# Shaping a nanobody against a bacterial DUF4286 protein

The target was a bacterial protein containing a DUF4286 domain. Its binding site combined helical surfaces with neighbouring loops and mixed hydrophobic side chains with charged ones.

Target sequence: MSASFRRFEILLPRQFNDGQPVPDEMIADTLLVLRQRFGAVSSETQIIRGLWQHEGEVHRDDLVRVFVDVPDLPEHREFFQQFKESLKAKFQQIDIWMTTYPIEIL

Starting nanobody sequence: QLQLVESGGGLVQPGGSLRLSCEASGFTSGISYVGWYRQAPGKQRELVAFILKSGYTGYADSVKGRFTISRDNAKNTVYLQMNSLRPEDTAIYYCAADATEDDNPYYYWGKGTPVTVSS

Predicted structure:
């Protein structure tokens, strides 16, 4: 029996756009949703410092990486697409950096 | 069945007050984040205020000092007290929530309650 897996990664901001800190509780609640849905979740508390520009905007560089490894199923992709929209609203972001790629679990 | 129902909107004169309610039903594990958002005609939906399970609150600059968000966990209800209302506050107001420790993975939106501030 062979199962294809994917990793979904999310970069969550540690500050709102006005510079006020995002409460740790909001990060923790995001992890709990994923843990409840998929049984596991991983995060890093490392500060990711990056700058990129899009149409004159400079993004903040204090981010938390969150990821899960799930079977490669359409319903999981659909979940993360909807989850991204919820995170944009909750974290007050025009966009949330979310990526996915196939993985092999040995 | 999980639902969020807003109420308390209406027509009010500038300087007046309204109290909006967001009642959650079907949330057996309780509600973590609740946000009040508003959308005026021709504008993007914007956050007005939020409240966390811990009681931590945040406000948009445009409403600080005029609006107060609160929650009654016994009633699974979140309130937005809106004082000193201005014509710029005219919008449809939505509540949105996520729940923790249940089998529902989605962020839920209410249908909205219209608020009109005009003389």
């Amino acid at each position: 029996m062979s199962a294809s897996f994917r990793r979904f990664e999310i970069l969550l901001p540690r500050q709102f756009n006005d510079g006020q800190p995002v409460p740790d509780e909001m990060i923790a609640d995001t992890l709990l949703v994923l843990r409840q849905r998929f049984g596991a979740v991983s995060s890093e508390t490392q500060i990711i410092r990056g700058l990129w520009q899009h149409e004159g905007e400079v993004h903040r560089d204090d981010l938390v990486r969150v990821f899960v490894d799930v079977p490669d199923l359409p319903e999981h992709r659909e979940f993360f697409q909807q989850f991204k929209e919820s995170l944009k609203a909750k974290f007050q972001q025009i966009d949330i950096w979310m990526t996915t790629y196939p993985i092999e679990i040995l | 069945q999980l639902q969020l129902v807003e109420s308390g909107g209406g027509l009010v004169q500038p300087g007046g007050s309204l109290r909006l309610s967001c009642e959650a039903s079907g949330f057996t594990s309780g509600i973590s984040y609740v946000g009040w958002y508003r959308q005026a005609p021709g504008k993007q939906r914007e956050l007005v205020a939020f409240i966390l399970k811990s009681g931590y609150t945040g406000y948009a600059d445009s409403v600080k000092g005029r609006f107060t968000i609160s929650r009654d966990n016994a009633k699974n209800t979140v309130y937005l007290q809106m004082n000193s209302l201005r014509p710029e506050d005219t919008a449809i107001y939505y509540c949105a929530a996520d729940a923790t420790e249940d089998d529902n993975p989605y962020y839920y939106w209410g249908k909205g309650t219209p608020v009109t501030v005009s003389s």

On the target, Phe16, Pro23 and Met26 formed a nonpolar region near acidic Glu25 and Asp29, while a helical stretch presented Glu78, Phe79, Gln82, Phe83, Ser86, Ala89 and Lys90. Numbering ran sequentially along each chain, without an antibody scheme.

All structures and binding effects were computed, and none was measured. Each mutant was compared with the best design so far, called the parent sequence.

## 1. Y33F

The binder's Tyr33, in CDR1, rested against target Lys90. With Y33F, the binder ended up with better predicted binding, and this mutant became the parent sequence. Phe33 kept Lys90 and added target Met26, while binder Tyr59 and Lys64 gained hydrogen bonds to target Gln20. Removing the hydroxyl probably suited the nonpolar methionine.

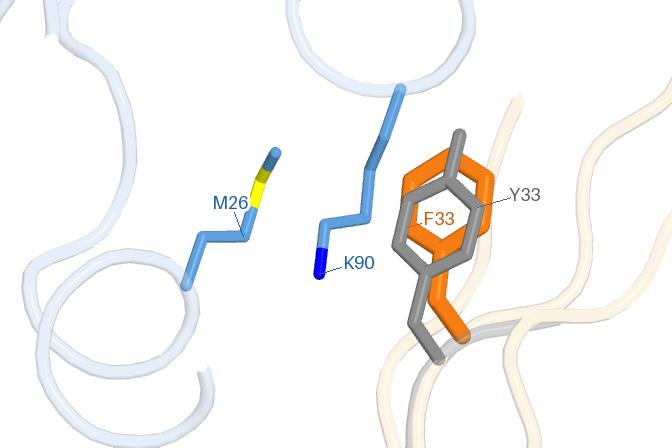
Y33F beside target Met26 and Lys90, with the old side chain gray, the new one orange and target residues blue. Throughout, dashed lines are the polar contacts of just the one model drawn; the discussion ignores those that don't recur across predictions.

## 2. K53R and S54I

In CDR2, Lys53 grazed target Glu25, and Ser54 hydrogen-bonded to it through both backbone and side chain. The computed verdict on the double mutant was unfavorable. Neither new residue held a steady contact. Losing the serine's bonds was a plausible cause, although the mutations were not tested separately.

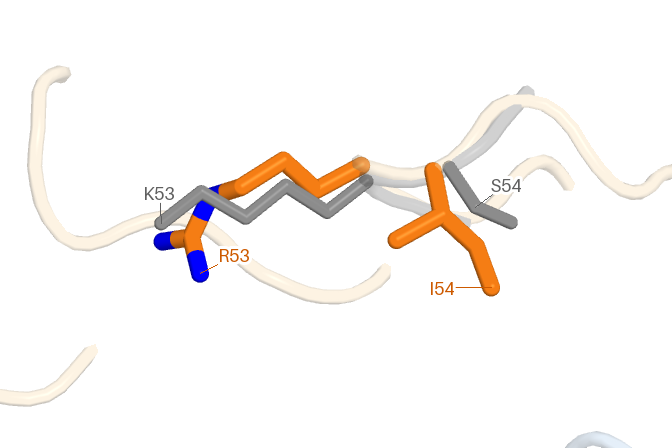
K53R and S54I, with the old binder laid onto the new pose.

## 3. F50M

Phe50 in CDR2 lay against target Phe16 and Pro23. The binder with F50M was predicted to underperform the parent sequence. Met50 retained both partners and also reached target Met26, so the contacts did not explain the decline. A rigid ring may have served better than a flexible chain.

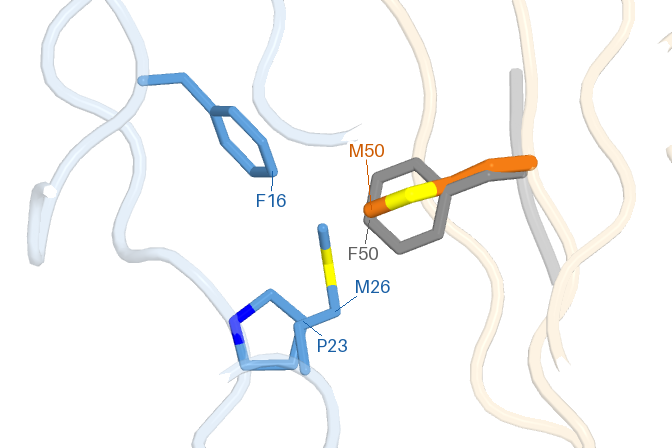
F50M with target Phe16, Pro23 and Met26.

## 4. L52N and N104L

Leu52 in CDR2 touched target Pro23, Glu25 and Met26, while Asn104 in CDR3 hydrogen-bonded to target Arg37. Modelled binding by this mutant surpassed that of the parent sequence, and both mutations were carried forward.

The pose shifted, leaving Asn52 just brushing target Asp29 and Leu104 against target Glu78. Binder Phe33 also reached Asp29, and framework Tyr37 moved its hydrogen bond from the backbone of target Ala89 to that of Lys90. The gain may have come from this reseating, but neither mutation could be credited alone.

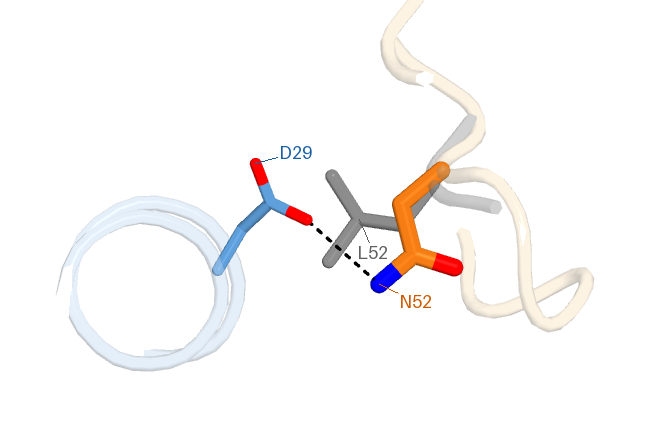
L52N near target Asp29, with the old binder laid onto the new pose.

## 5. P105S

P105S altered a CDR3 proline that nestled against target Phe79, Gln82 and Phe83, its backbone hydrogen-bonded to Ser86. The predicted grip loosened. Ser105 preserved that bond and both phenylalanine contacts but lost Gln82. A small polar side chain probably suited this aromatic patch less well than proline's nonpolar ring.

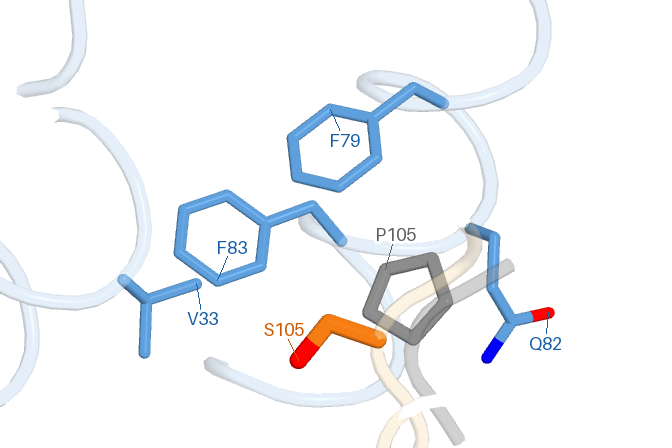
P105S with target Val33, Phe79, Gln82 and Phe83.

## 6. L104V

Binder Leu104 leaned on target Glu78. With L104V, predicted binding ended up far worse. Val104 only skimmed target Gln82, suggesting that the shorter side chain could not reach the glutamate's nonpolar stem.

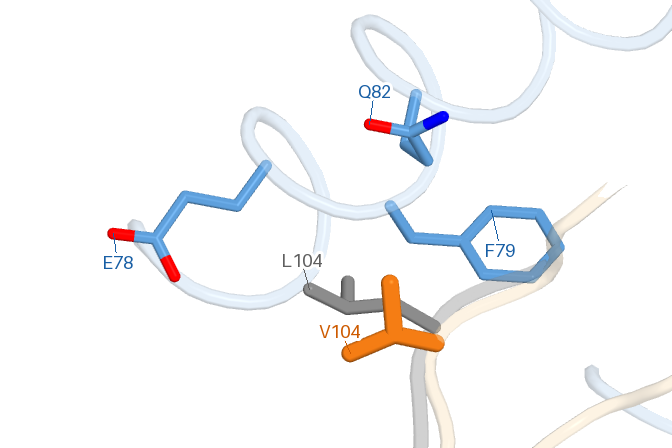
L104V with target Glu78, Phe79 and Gln82.

## 7. Y107P

Tyr107 in CDR3 covered target Ser86, Ala89 and Lys90, with a backbone hydrogen bond to Ser86. The computed verdict on Y107P was strongly detrimental. Pro107, lacking an amide hydrogen, lost that bond, and the Lys90 contact went too. These losses need not have been decisive, since proline may also have distorted the loop.

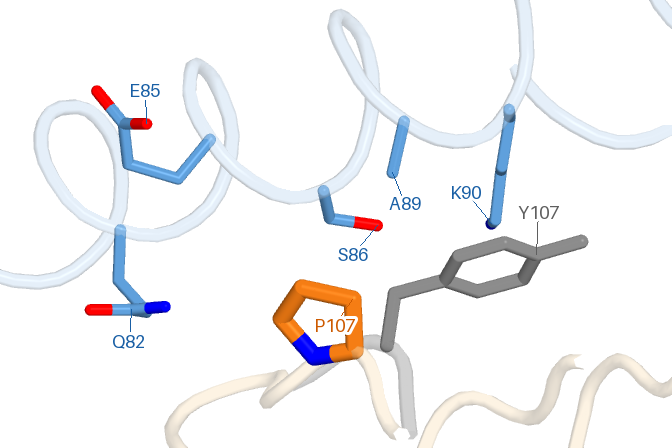
Y107P with target Ser86, Ala89, Lys90 and their neighbours.

## 8. Y106F and Y107V

Binder Tyr106 rested on target Gln82, and binder Tyr107 on Ser86, Ala89 and Lys90. The binder with both mutations was predicted to roughly match the parent sequence, which was retained. Phe106 kept Gln82, hinting that the hydroxyl was dispensable. Val107 lost the same contacts as proline had, so those losses alone did not explain proline's cost. Binder Tyr37 gained packing against Lys90, perhaps compensating.

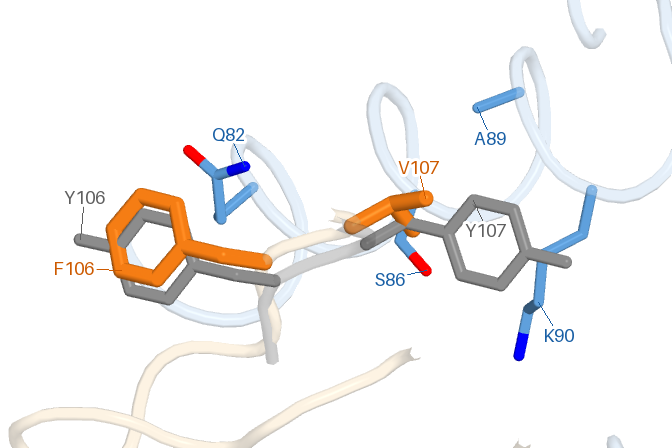
Y106F and Y107V with target Gln82, Ser86, Ala89 and Lys90.

## 9. Y106L and Y107R

The same two binder tyrosines, spanning the target helix from Gln82 to Lys90, became leucine and arginine. Predicted binding trailed far behind that of the parent sequence, and no reliable pose emerged. Removing both rings or placing a positive charge near Lys90 might have contributed.

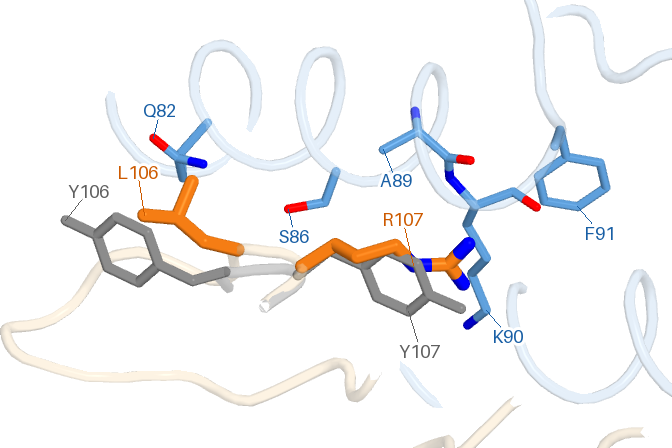
Y106L and Y107R laid onto the earlier pose, near target Gln82, Ser86 and Lys90.

## 10. L104Y and Y107Q

These mutations altered binder Leu104, which touched target Glu78, and binder Tyr107, which covered Ser86, Ala89 and Lys90. The modelled grip loosened greatly. Tyr104 hydrogen-bonded to Glu78 and packed against it and target Phe79. Gln107 touched Lys90 and bonded to its backbone but gave up Ser86 and Ala89. New hydrogen bonds evidently did not guarantee a better fit.

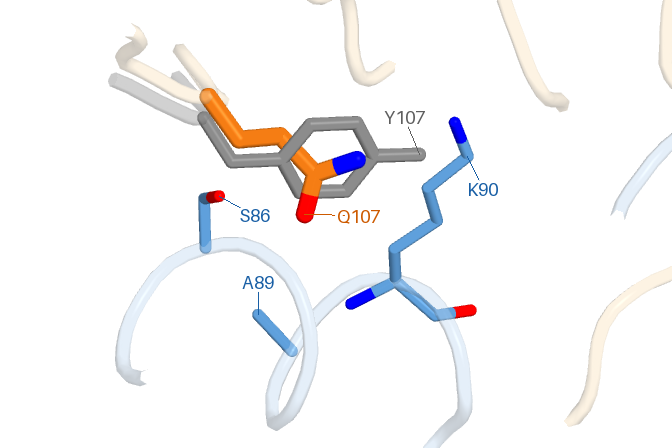
Y107Q with target Ser86, Ala89 and Lys90.

## 11. D98Y and P105Y

Asp98 in CDR3 formed a salt bridge with target Lys90, despite lying near the like charge of target Asp29. Binder Pro105 sat against target Phe79, Gln82 and Phe83. With tyrosine at both positions, predicted binding ended up much worse, with no dependable pose. Crowding and the loss of charge pairing were both possible causes.

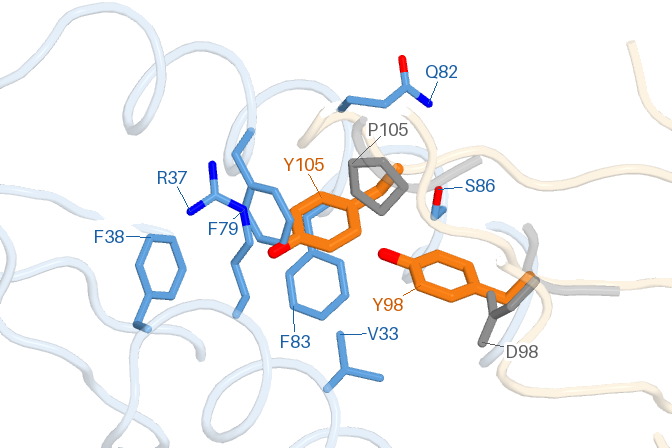
D98Y and P105Y laid onto the earlier pose, near target Val33, Phe79, Gln82 and Phe83.

## 12. L104Y

Binder Leu104, the partner of target Glu78, was now changed to tyrosine alone. The computed verdict was detrimental. Tyr104 again bonded to Glu78 and reached target Phe79, but binder Pro105 lost target Gln82, so the larger ring may have displaced its neighbour. The steeper decline of mutant 10 suggested that Y107Q had added its own cost.

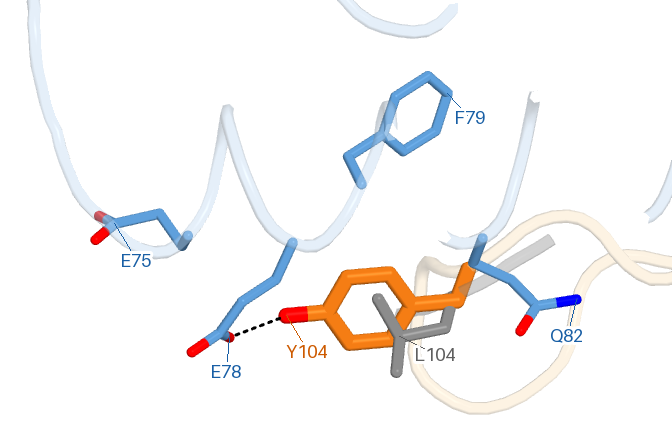
L104Y with target Glu75, Glu78, Phe79 and Gln82.

## 13. F33Y and L104N

Two binder positions reverted to their starting residues: Phe33, which touched target Met26, Asp29 and Lys90, and Leu104, which touched target Glu78. This binder was predicted to underperform the parent sequence severely and could not be placed with confidence. That fitted a preference for nonpolar side chains, without showing which position mattered more.

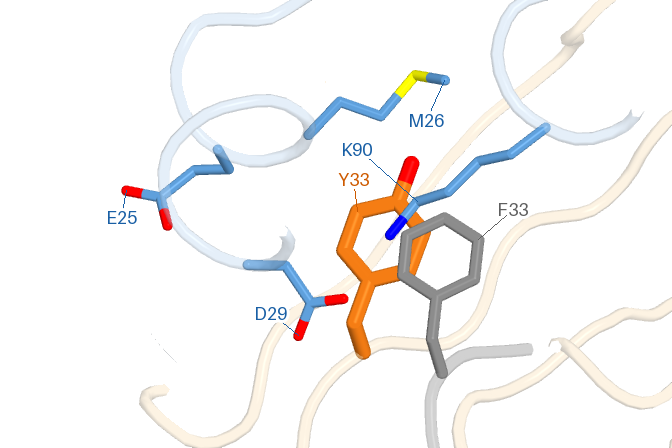
F33Y with target Glu25, Met26, Asp29 and Lys90.

## 14. N52L and Y106N

Binder Asn52 had only glancing contact with target Asp29, while binder Tyr106 lay on Gln82. Modelled binding by this mutant fell far below that of the parent sequence. The pose shifted, Leu52 recovered target Pro23, Glu25 and Met26, and several starting contacts returned. Asn106 found no lasting partner. Position 52 thus appeared to steer the pose, though the missing ring at 106 could also have caused the decline.

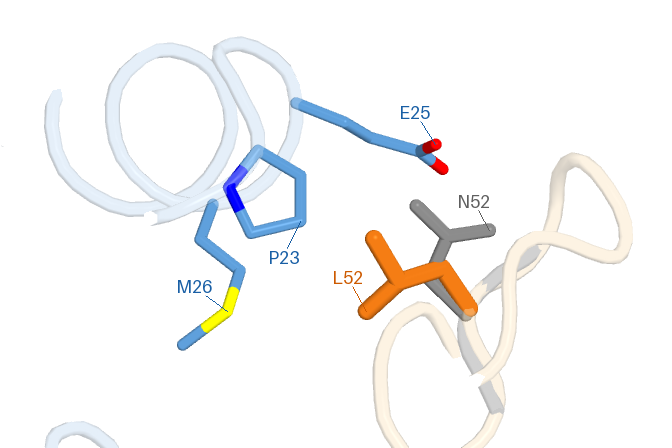
N52L near target Pro23, Glu25 and Met26, with the old binder laid onto the new pose.

## 15. D98W and D103S

These mutations altered two CDR3 aspartates, Asp98 and Asp103, which formed salt bridges with target Lys90 and Arg37, respectively. The predicted grip weakened sharply, and the pose became uncertain. Removing both acids probably sacrificed useful attraction, and tryptophan may have been too bulky.

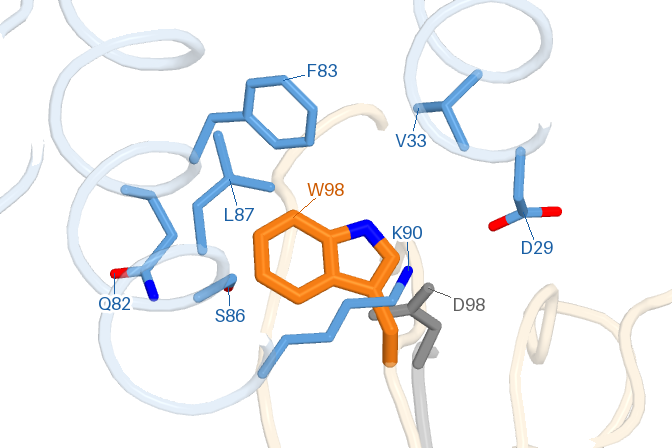
D98W laid onto the earlier pose, near target Asp29, Phe83, Ser86 and Lys90.

## 16. Y107L

Binder Tyr107 lay across target Ser86, Ala89 and Lys90. With Y107L, predicted binding ended up far worse. The binder adopted a different pose, with Leu107 against target Glu85. Since valine had been tolerated alongside Y106F, shape seemed to matter here beyond hydrophobicity.

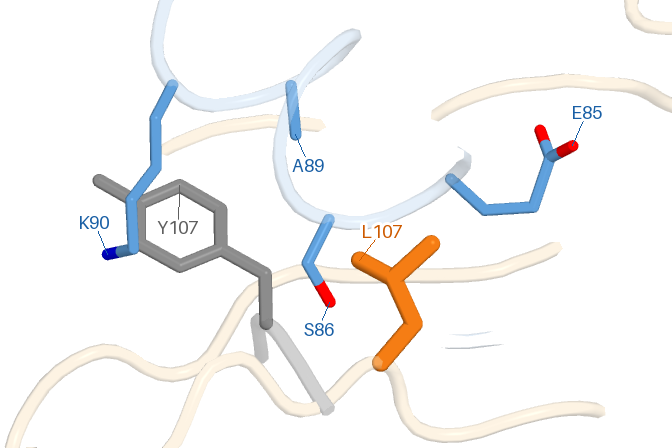
Y107L with target Glu85, Ser86, Ala89 and Lys90.

## 17. D98Y and Y106L

Binder Asp98 paired with target Lys90, and binder Tyr106 with target Gln82. The computed verdict on replacing both was strongly detrimental, with no trustworthy pose to interpret. Every mutant lacking Asp98 or an aromatic residue at 106 fared poorly, but each carried a second mutation.

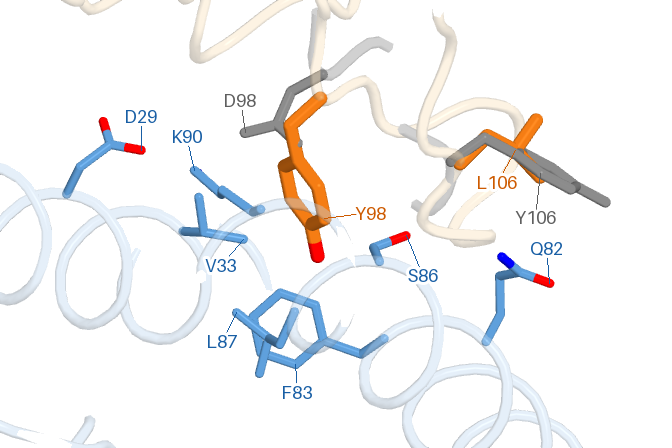
D98Y and Y106L laid onto the earlier pose, near target Asp29, Gln82, Ser86 and Lys90.

## What the target wanted from a binder

The best design was mutant 4, which carried Y33F, L52N and N104L and was predicted to bind far better than the starting nanobody, with a confidently modelled interface.

Final sequence: QLQLVESGGGLVQPGGSLRLSCEASGFTSGISFVGWYRQAPGKQRELVAFINKSGYTGYADSVKGRFTISRDNAKNTVYLQMNSLRPEDTAIYYCAADATEDDLPYYYWGKGTPVTVSS

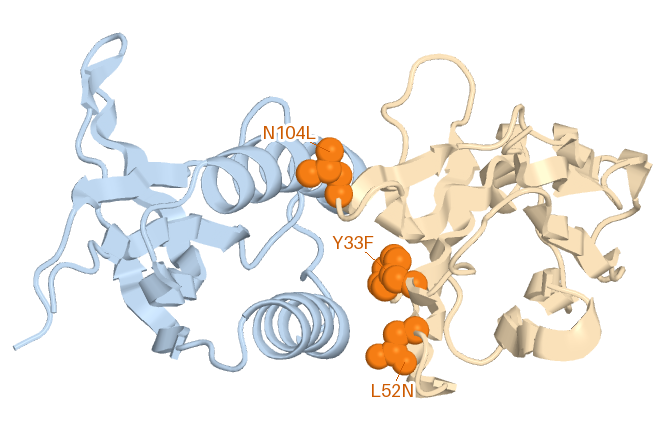
The final complex, with the target pale blue, the binder pale orange and side chains that differ from the start as orange spheres.

The predictions favored a CDR3 fitted closely along the target helix from Glu78 to Lys90. That meant leucine at 104, proline at 105 against the target's phenylalanines, probably an aromatic ring at 106, and tyrosine at 107, although valine passed alongside Phe106. Binder Asp98 and Asp103 supplied charge partners for target Lys90 and Arg37, though their value was inferred only from double mutants.

Around target Met26, the predictions favored phenylalanines at binder positions 33 and 50, with Asn52 accompanying the preferred pose. The framework also contributed, although it was never mutated: Leu47 met the target's nonpolar region, and Tyr37, Arg45 and Trp109 engaged the stretch from target Ala89 to Gln92.

The changes to avoid, by prediction, were methionine at 50, valine or tyrosine at 104, serine at 105, proline or leucine at 107, and probably bulky aromatics at 98. Extra contacts alone were a poor guide, and side-chain shape appeared to matter more.